Side-chain replacements in a nanobody against a Phenylobacterium protein

The target is the multi-ubiquitin domain-containing protein from Phenylobacterium.

Target sequence: MEIEIMSQPDDVPHHPKPKTYEYFVDNVRYTTDQPALTGAQIKAKVPDWPAGYGLLLDPPGEHGEERLIADDEVVRFDEGHGHLHFTRVPPASYGG

Starting nanobody, numbered sequentially along the chain: EVQLVESGGGLVQAGGSLRLSCVASGIGANLDVMAWYRQPPGNERDWVATIIRDDTFYADSVKGRFTVSRDNAKNTLYLQMNSLEPEDTATYYCWDQNKNIWGQGTLVTVSS

Computed backbone of the complex, before any changes:
Amino acid sequence: MEIEIMSQPDDVPHHPKPKTYEYFVDNVRYTTDQPALTGAQIKAKVPDWPAGYGLLLDPPGEHGEERLIADDEVVRFDEGHGHLHFTRVPPASYGG
Amino acid sequence: EVQLVESGGGLVQAGGSLRLSCVASGIGANLDVMAWYRQPPGNERDWVATIIRDDTFYADSVKGRFTVSRDNAKNTLYLQMNSLEPEDTATYYCWDQNKNIWGQGTLVTVSS
């Protein structure tokens, strides 16, 4: 059982499935078939997005820095090794 | 109400070219965030290209062959398709992503 054959793909269907990208908002998984979305598009996919809340890109590790994503900012999913994680954050000026 | 109408599809030989148009009409129409999708026979819709203001993005299968562009004066989104292959056979749709509005589609058939 030591022979593992690294074969090329056999006959690929004429219409292979397109690539998808995964990302997380508050640990809920989302997917997109596009390599980029705007901040507004990411918010729009989350059901019942709270009014005035921002989209925070979580740091990729202990040394990374969190970053607030503007509504018109383009977020790319095709440039890193890991999945992007976002957090919904309340507006600093909306104390209520 | 915004409406999108695609045109320009047809029958073309492999290696040929076509340009698809997507005309937007209605109050509030704009083309800042648009995409092209295609639905091959018997399959789900697949992403083809996206334009976000001046940034463009392409599926790997069409990079270098397809170009998305727009003419804001005519409220028209274009997809220039070169070096067409039989695997490009599909109904092509434009999509206003922010309004979640789709066109009716235009059929492209590429014969070998």

All structures and binding changes described here are computational predictions, not experimental observations.

1. The first mutant carries R53Q in CDR2 of the binder. In the starting sequence, our initial working design, R53 lies against target D72 and hydrogen-bonds to its backbone. With this replacement, binding is expected to fall sharply. No reliable pose emerges, so we can only infer that arginine helps anchor the binder on this acidic loop.

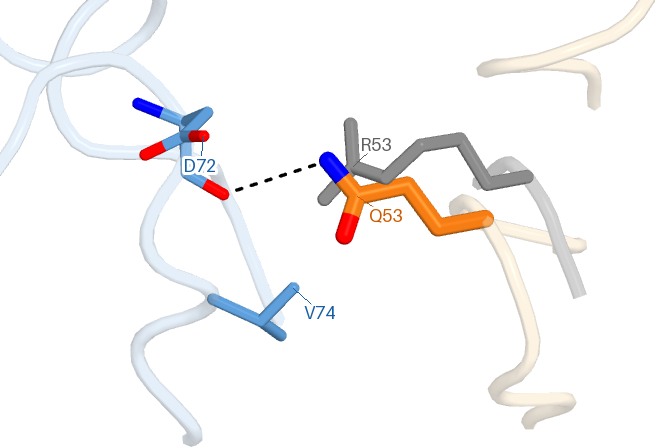
R53Q is shown near target D72 and V74, with the old side chain gray, the new one orange and target residues blue. In every panel, a dashed line is a polar contact in that particular model; some don't hold up in repeat predictions, and the text doesn't count them.

2. R53M exchanges the same arginine, the partner of target D72, for a long, uncharged side chain. Introduced into the working design, it is predicted to impair binding severely. The binder again cannot be placed with confidence, which suggests that length cannot substitute for arginine's charge and hydrogen-bond donors.

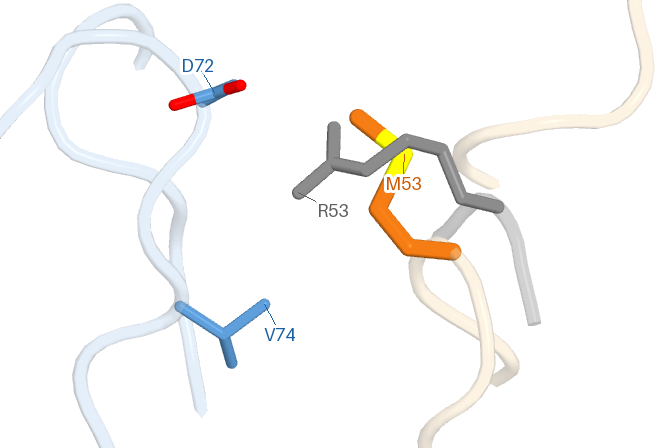
R53M is shown near target D72 and V74.

3. D55G removes a CDR2 side chain that only grazes target V74. The mutant is a far weaker predicted binder than the working design. Its pose is uncertain, and so slight a contact does not explain the loss. Glycine may make the loop too flexible.

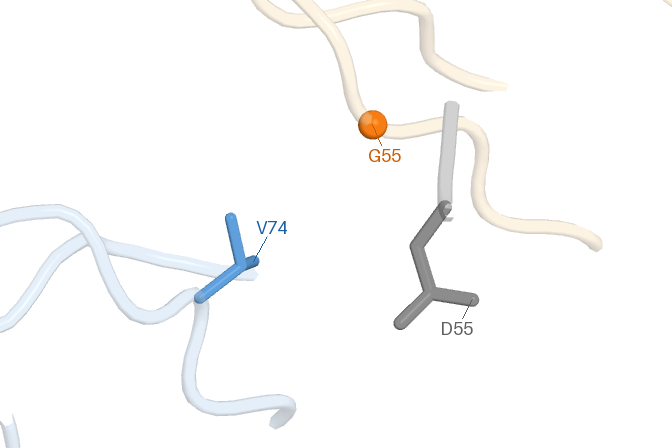
D55G is shown beside target V74.

4. W95S puts a small polar residue in CDR3, where tryptophan just brushes target Q34. Binding is expected to increase, and W95S joins the working design. S95 makes no lasting target contact, but binder Y37 gains a hydrogen bond to target Q34, while binder Q97 loses one to target Q41. Removing the bulky ring may let its neighbours settle around Q34.

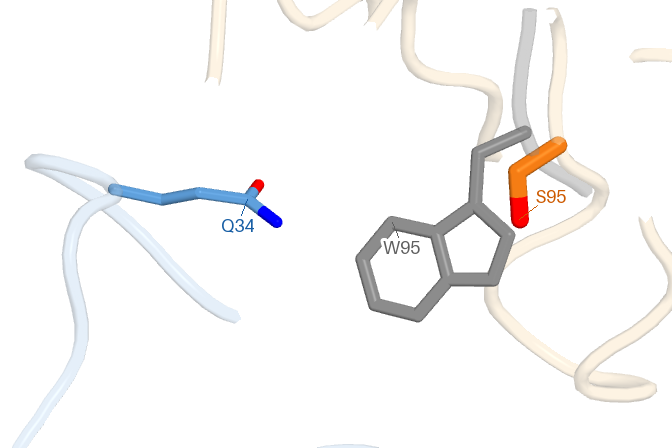
W95S is shown beside target Q34.

5. Q97S shortens the CDR3 glutamine that hydrogen-bonds to target Q34. In the working design, it greatly impairs predicted binding. S97 bonds to target Q41 instead, while binder P40 and I52 gain contacts with target H15 and A36, respectively. These apparently cannot make up for the way glutamine reaches Q34.

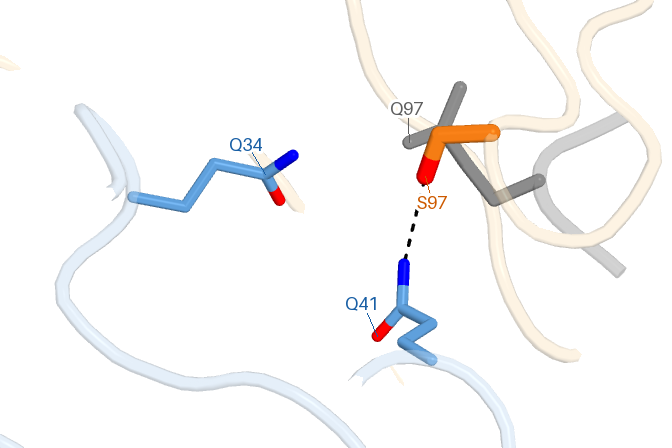
Q97S is shown with target Q34 and Q41.

6. F57Y adds a hydroxyl to the CDR2 ring that rests on target P35, A36 and R76. Predicted binding is comparable to that of the working design, which keeps F57. Y57 has the same three partners, and binder D46 gains a contact with target P18. The shared aromatic ring probably does the work.

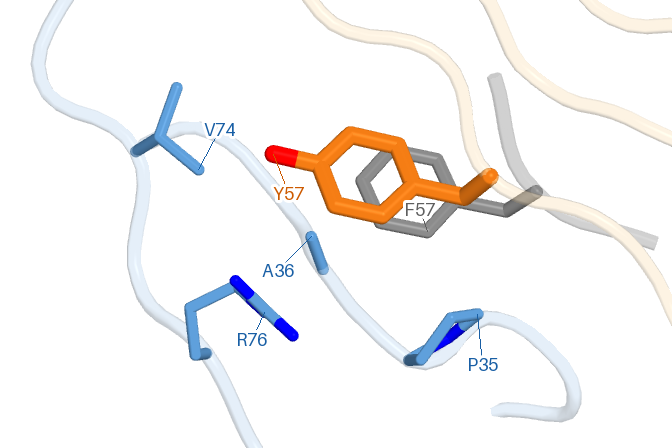
F57Y is shown with target P35, A36, V74 and R76.

7. F57A leaves only a methyl group where the ring meets target P35, A36 and R76. Binding is expected to drop far below that of the working design. No convincing pose is found, plausibly because alanine is too small to cover this patch.

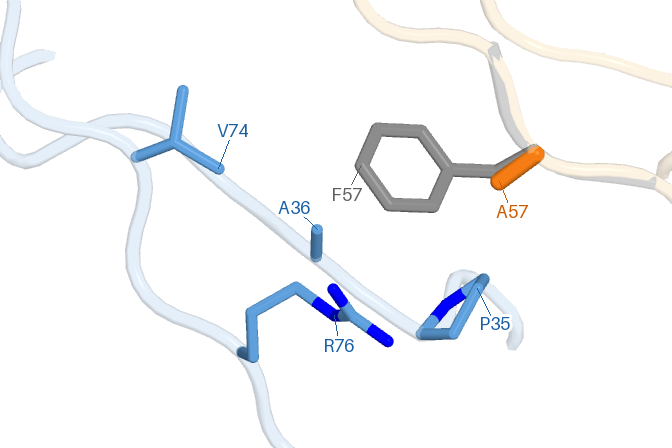
F57A is laid onto the working design's pose, near target P35, A36, V74 and R76.

8. F57Q offers the same three target residues a flexible amide in place of the ring. It is predicted to impair the working design's binding severely. The new contacts are uncertain, but glutamine presumably lacks the broad nonpolar face that suits proline and alanine.

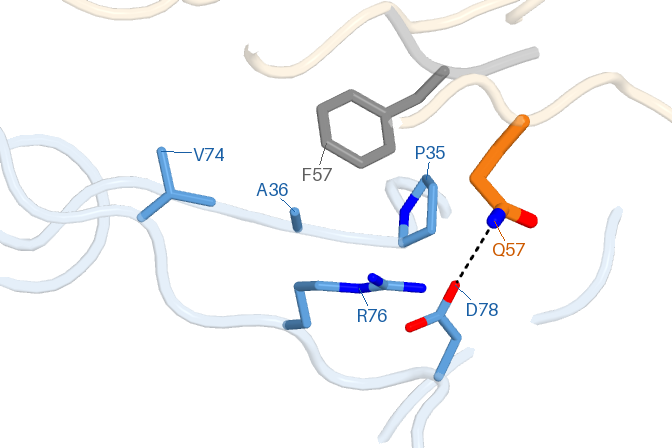
F57Q is shown with target P35, A36, V74, R76 and D78.

9. Q97N keeps the amide that bonds to target Q34 but shortens its tether by one carbon. The result is a much weaker predicted binder than the working design. N97 still bonds to Q34, so the contacts do not explain the loss. Taken with Q97S, it suggests that glutamine's reach and geometry matter.

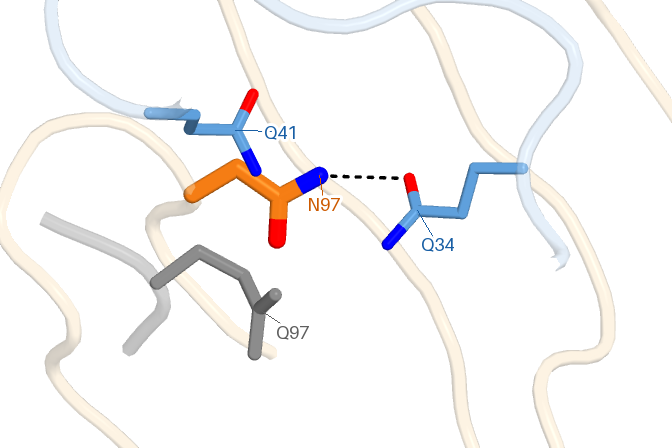
Q97N is shown with target Q34 and Q41.

10. V33T swaps a methyl for a hydroxyl in CDR1, where valine lightly touches target T38 and Q41. Binding is expected to decrease relative to the working design. T33 touches both just as lightly, although binder Q97 regains its bond to target Q41. The hydroxyl may give up water without finding a partner.

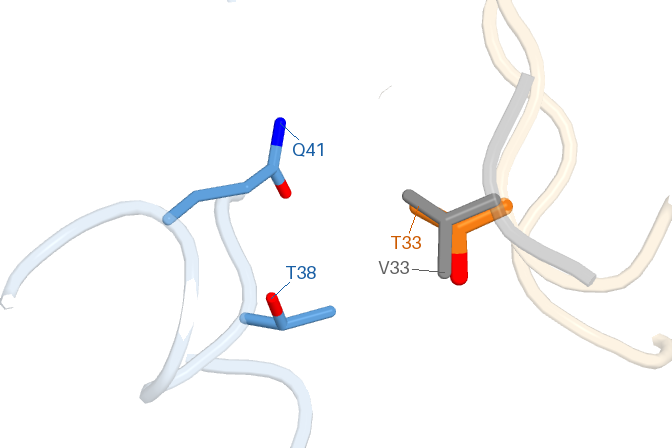
V33T is shown with target T38 and Q41.

11. R53N places a short amide where arginine holds the backbone of target D72. It impairs predicted binding relative to the working design, though not drastically. N53 hardly reaches D72, consistent with a need for a long, positive side chain. The contacts do not explain why this loss is milder than those with glutamine and methionine, which were tried without W95S.

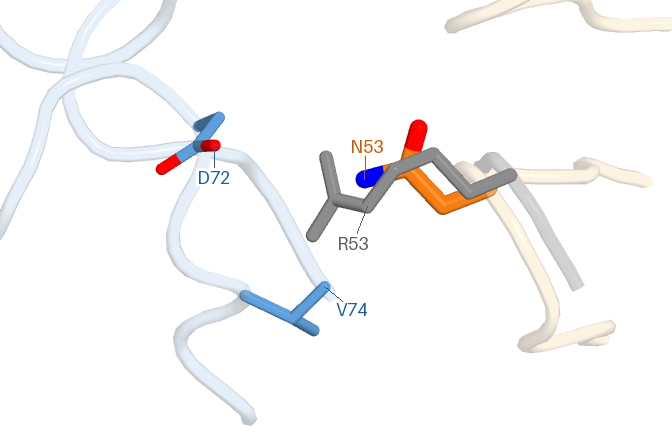
R53N is shown near target D72 and V74.

12. F57R substitutes a positive side chain for the ring lying on target P35, A36 and R76. The mutant is modelled as a far weaker binder than the working design. It has no dependable pose, and repulsion from R76 may compound the loss of aromatic packing.

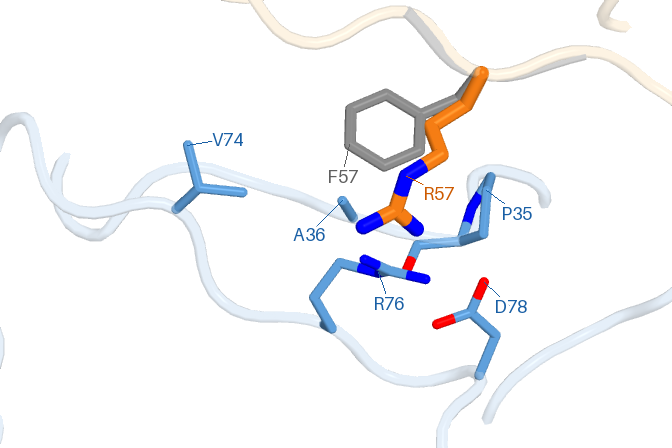
F57R is laid onto the working design's pose, near target P35, A36, V74, R76 and D78.

13. I52L moves the branch point of a CDR2 side chain seated against the target's strand residues T38 and V74. Binding is expected to fall below that of the working design. L52 keeps V74 but trades T38 for target A36 and L37. Next door, binder R53 exchanges its bond to the target D72 backbone for a salt bridge with that residue. Isoleucine's shape probably fits better and helps position the arginine.

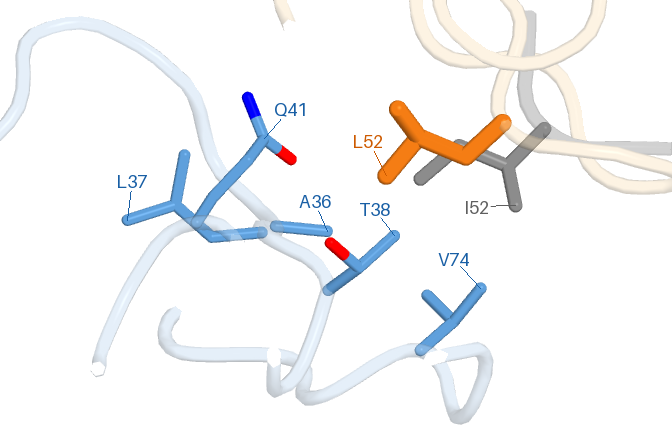
I52L is shown with target A36, L37, T38, Q41 and V74.

14. F57S puts a small polar side chain in place of the ring covering target P35, A36 and R76. Introduced into the working design, it greatly impairs computed binding. No pose can be trusted, and the likely cause is again the missing ring.

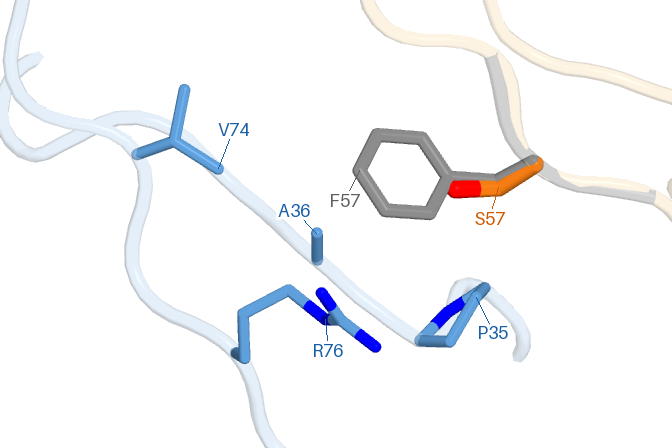
F57S is laid onto the working design's pose, near target P35, A36, V74 and R76.

15. I52R brings length and charge to the spot where isoleucine meets target T38 and V74. This is a much weaker predicted binder than the working design. Its placement is unresolved, perhaps because a site that disfavours even leucine cannot accommodate arginine.

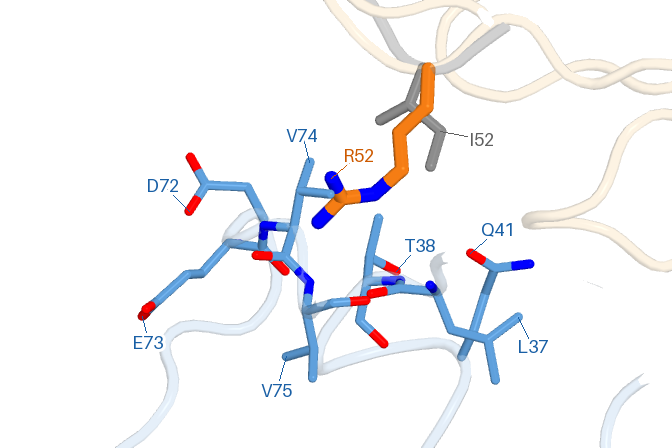
I52R is laid onto the working design's pose, near target L37, T38, Q41, D72, E73, V74 and V75.

16. V33N puts an amide where valine skims target T38 and Q41. Binding is expected to increase, and V33N enters the working design. N33 hydrogen-bonds to Q41, on a target helix. Asparagine's polar atoms extend farther than threonine's, which probably turns a marginal contact into a useful one.

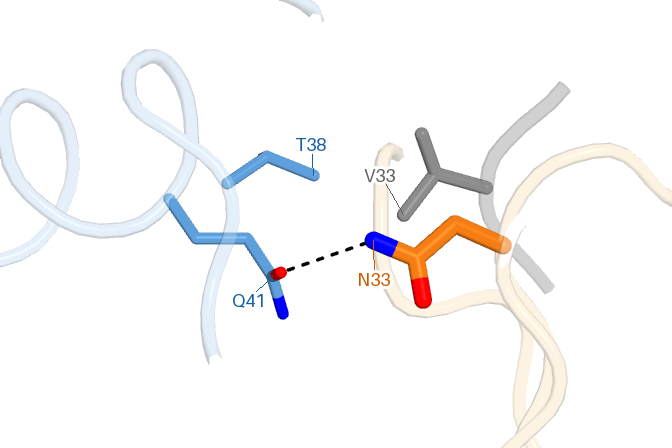
V33N is shown with target T38 and Q41.

The best design combines V33N and W95S. Its interface is modelled with confidence, and it is predicted to bind far better than the starting nanobody.

Final sequence: EVQLVESGGGLVQAGGSLRLSCVASGIGANLDNMAWYRQPPGNERDWVATIIRDDTFYADSVKGRFTVSRDNAKNTLYLQMNSLEPEDTATYYCSDQNKNIWGQGTLVTVSS

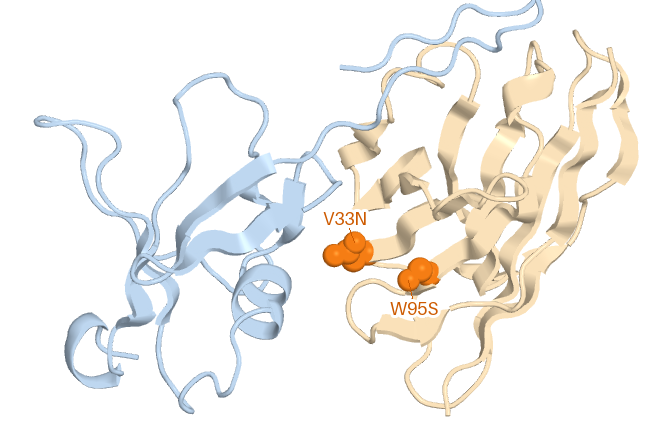
The final complex shows the target in pale blue and the binder in pale orange, with the V33N and W95S side chains as orange spheres.

For this target, the predictions favour a CDR2 with an aromatic ring at 57 over target P35, A36 and R76, isoleucine at 52 against target T38 and V74, and arginine at 53 reaching the backbone of target D72.

They also favour well-placed polar groups: binder Y37, T50 and Q97 all bond to target Q34, and asparagine at binder position 33 bonds to target Q41. At binder position 95, a small serine is preferred to tryptophan. In the framework, Y37 also bonds to target D33, W47 covers target D33 to P35, D60 forms a salt bridge with target K19, and D46 and S61 meet target P18 and P16. No mutant tests these framework residues or T50.

The predictions argue against removing the binder's ring at 57, reshaping or charging 52, neutralising 53, shortening 97, or placing glycine at 55 or threonine at 33.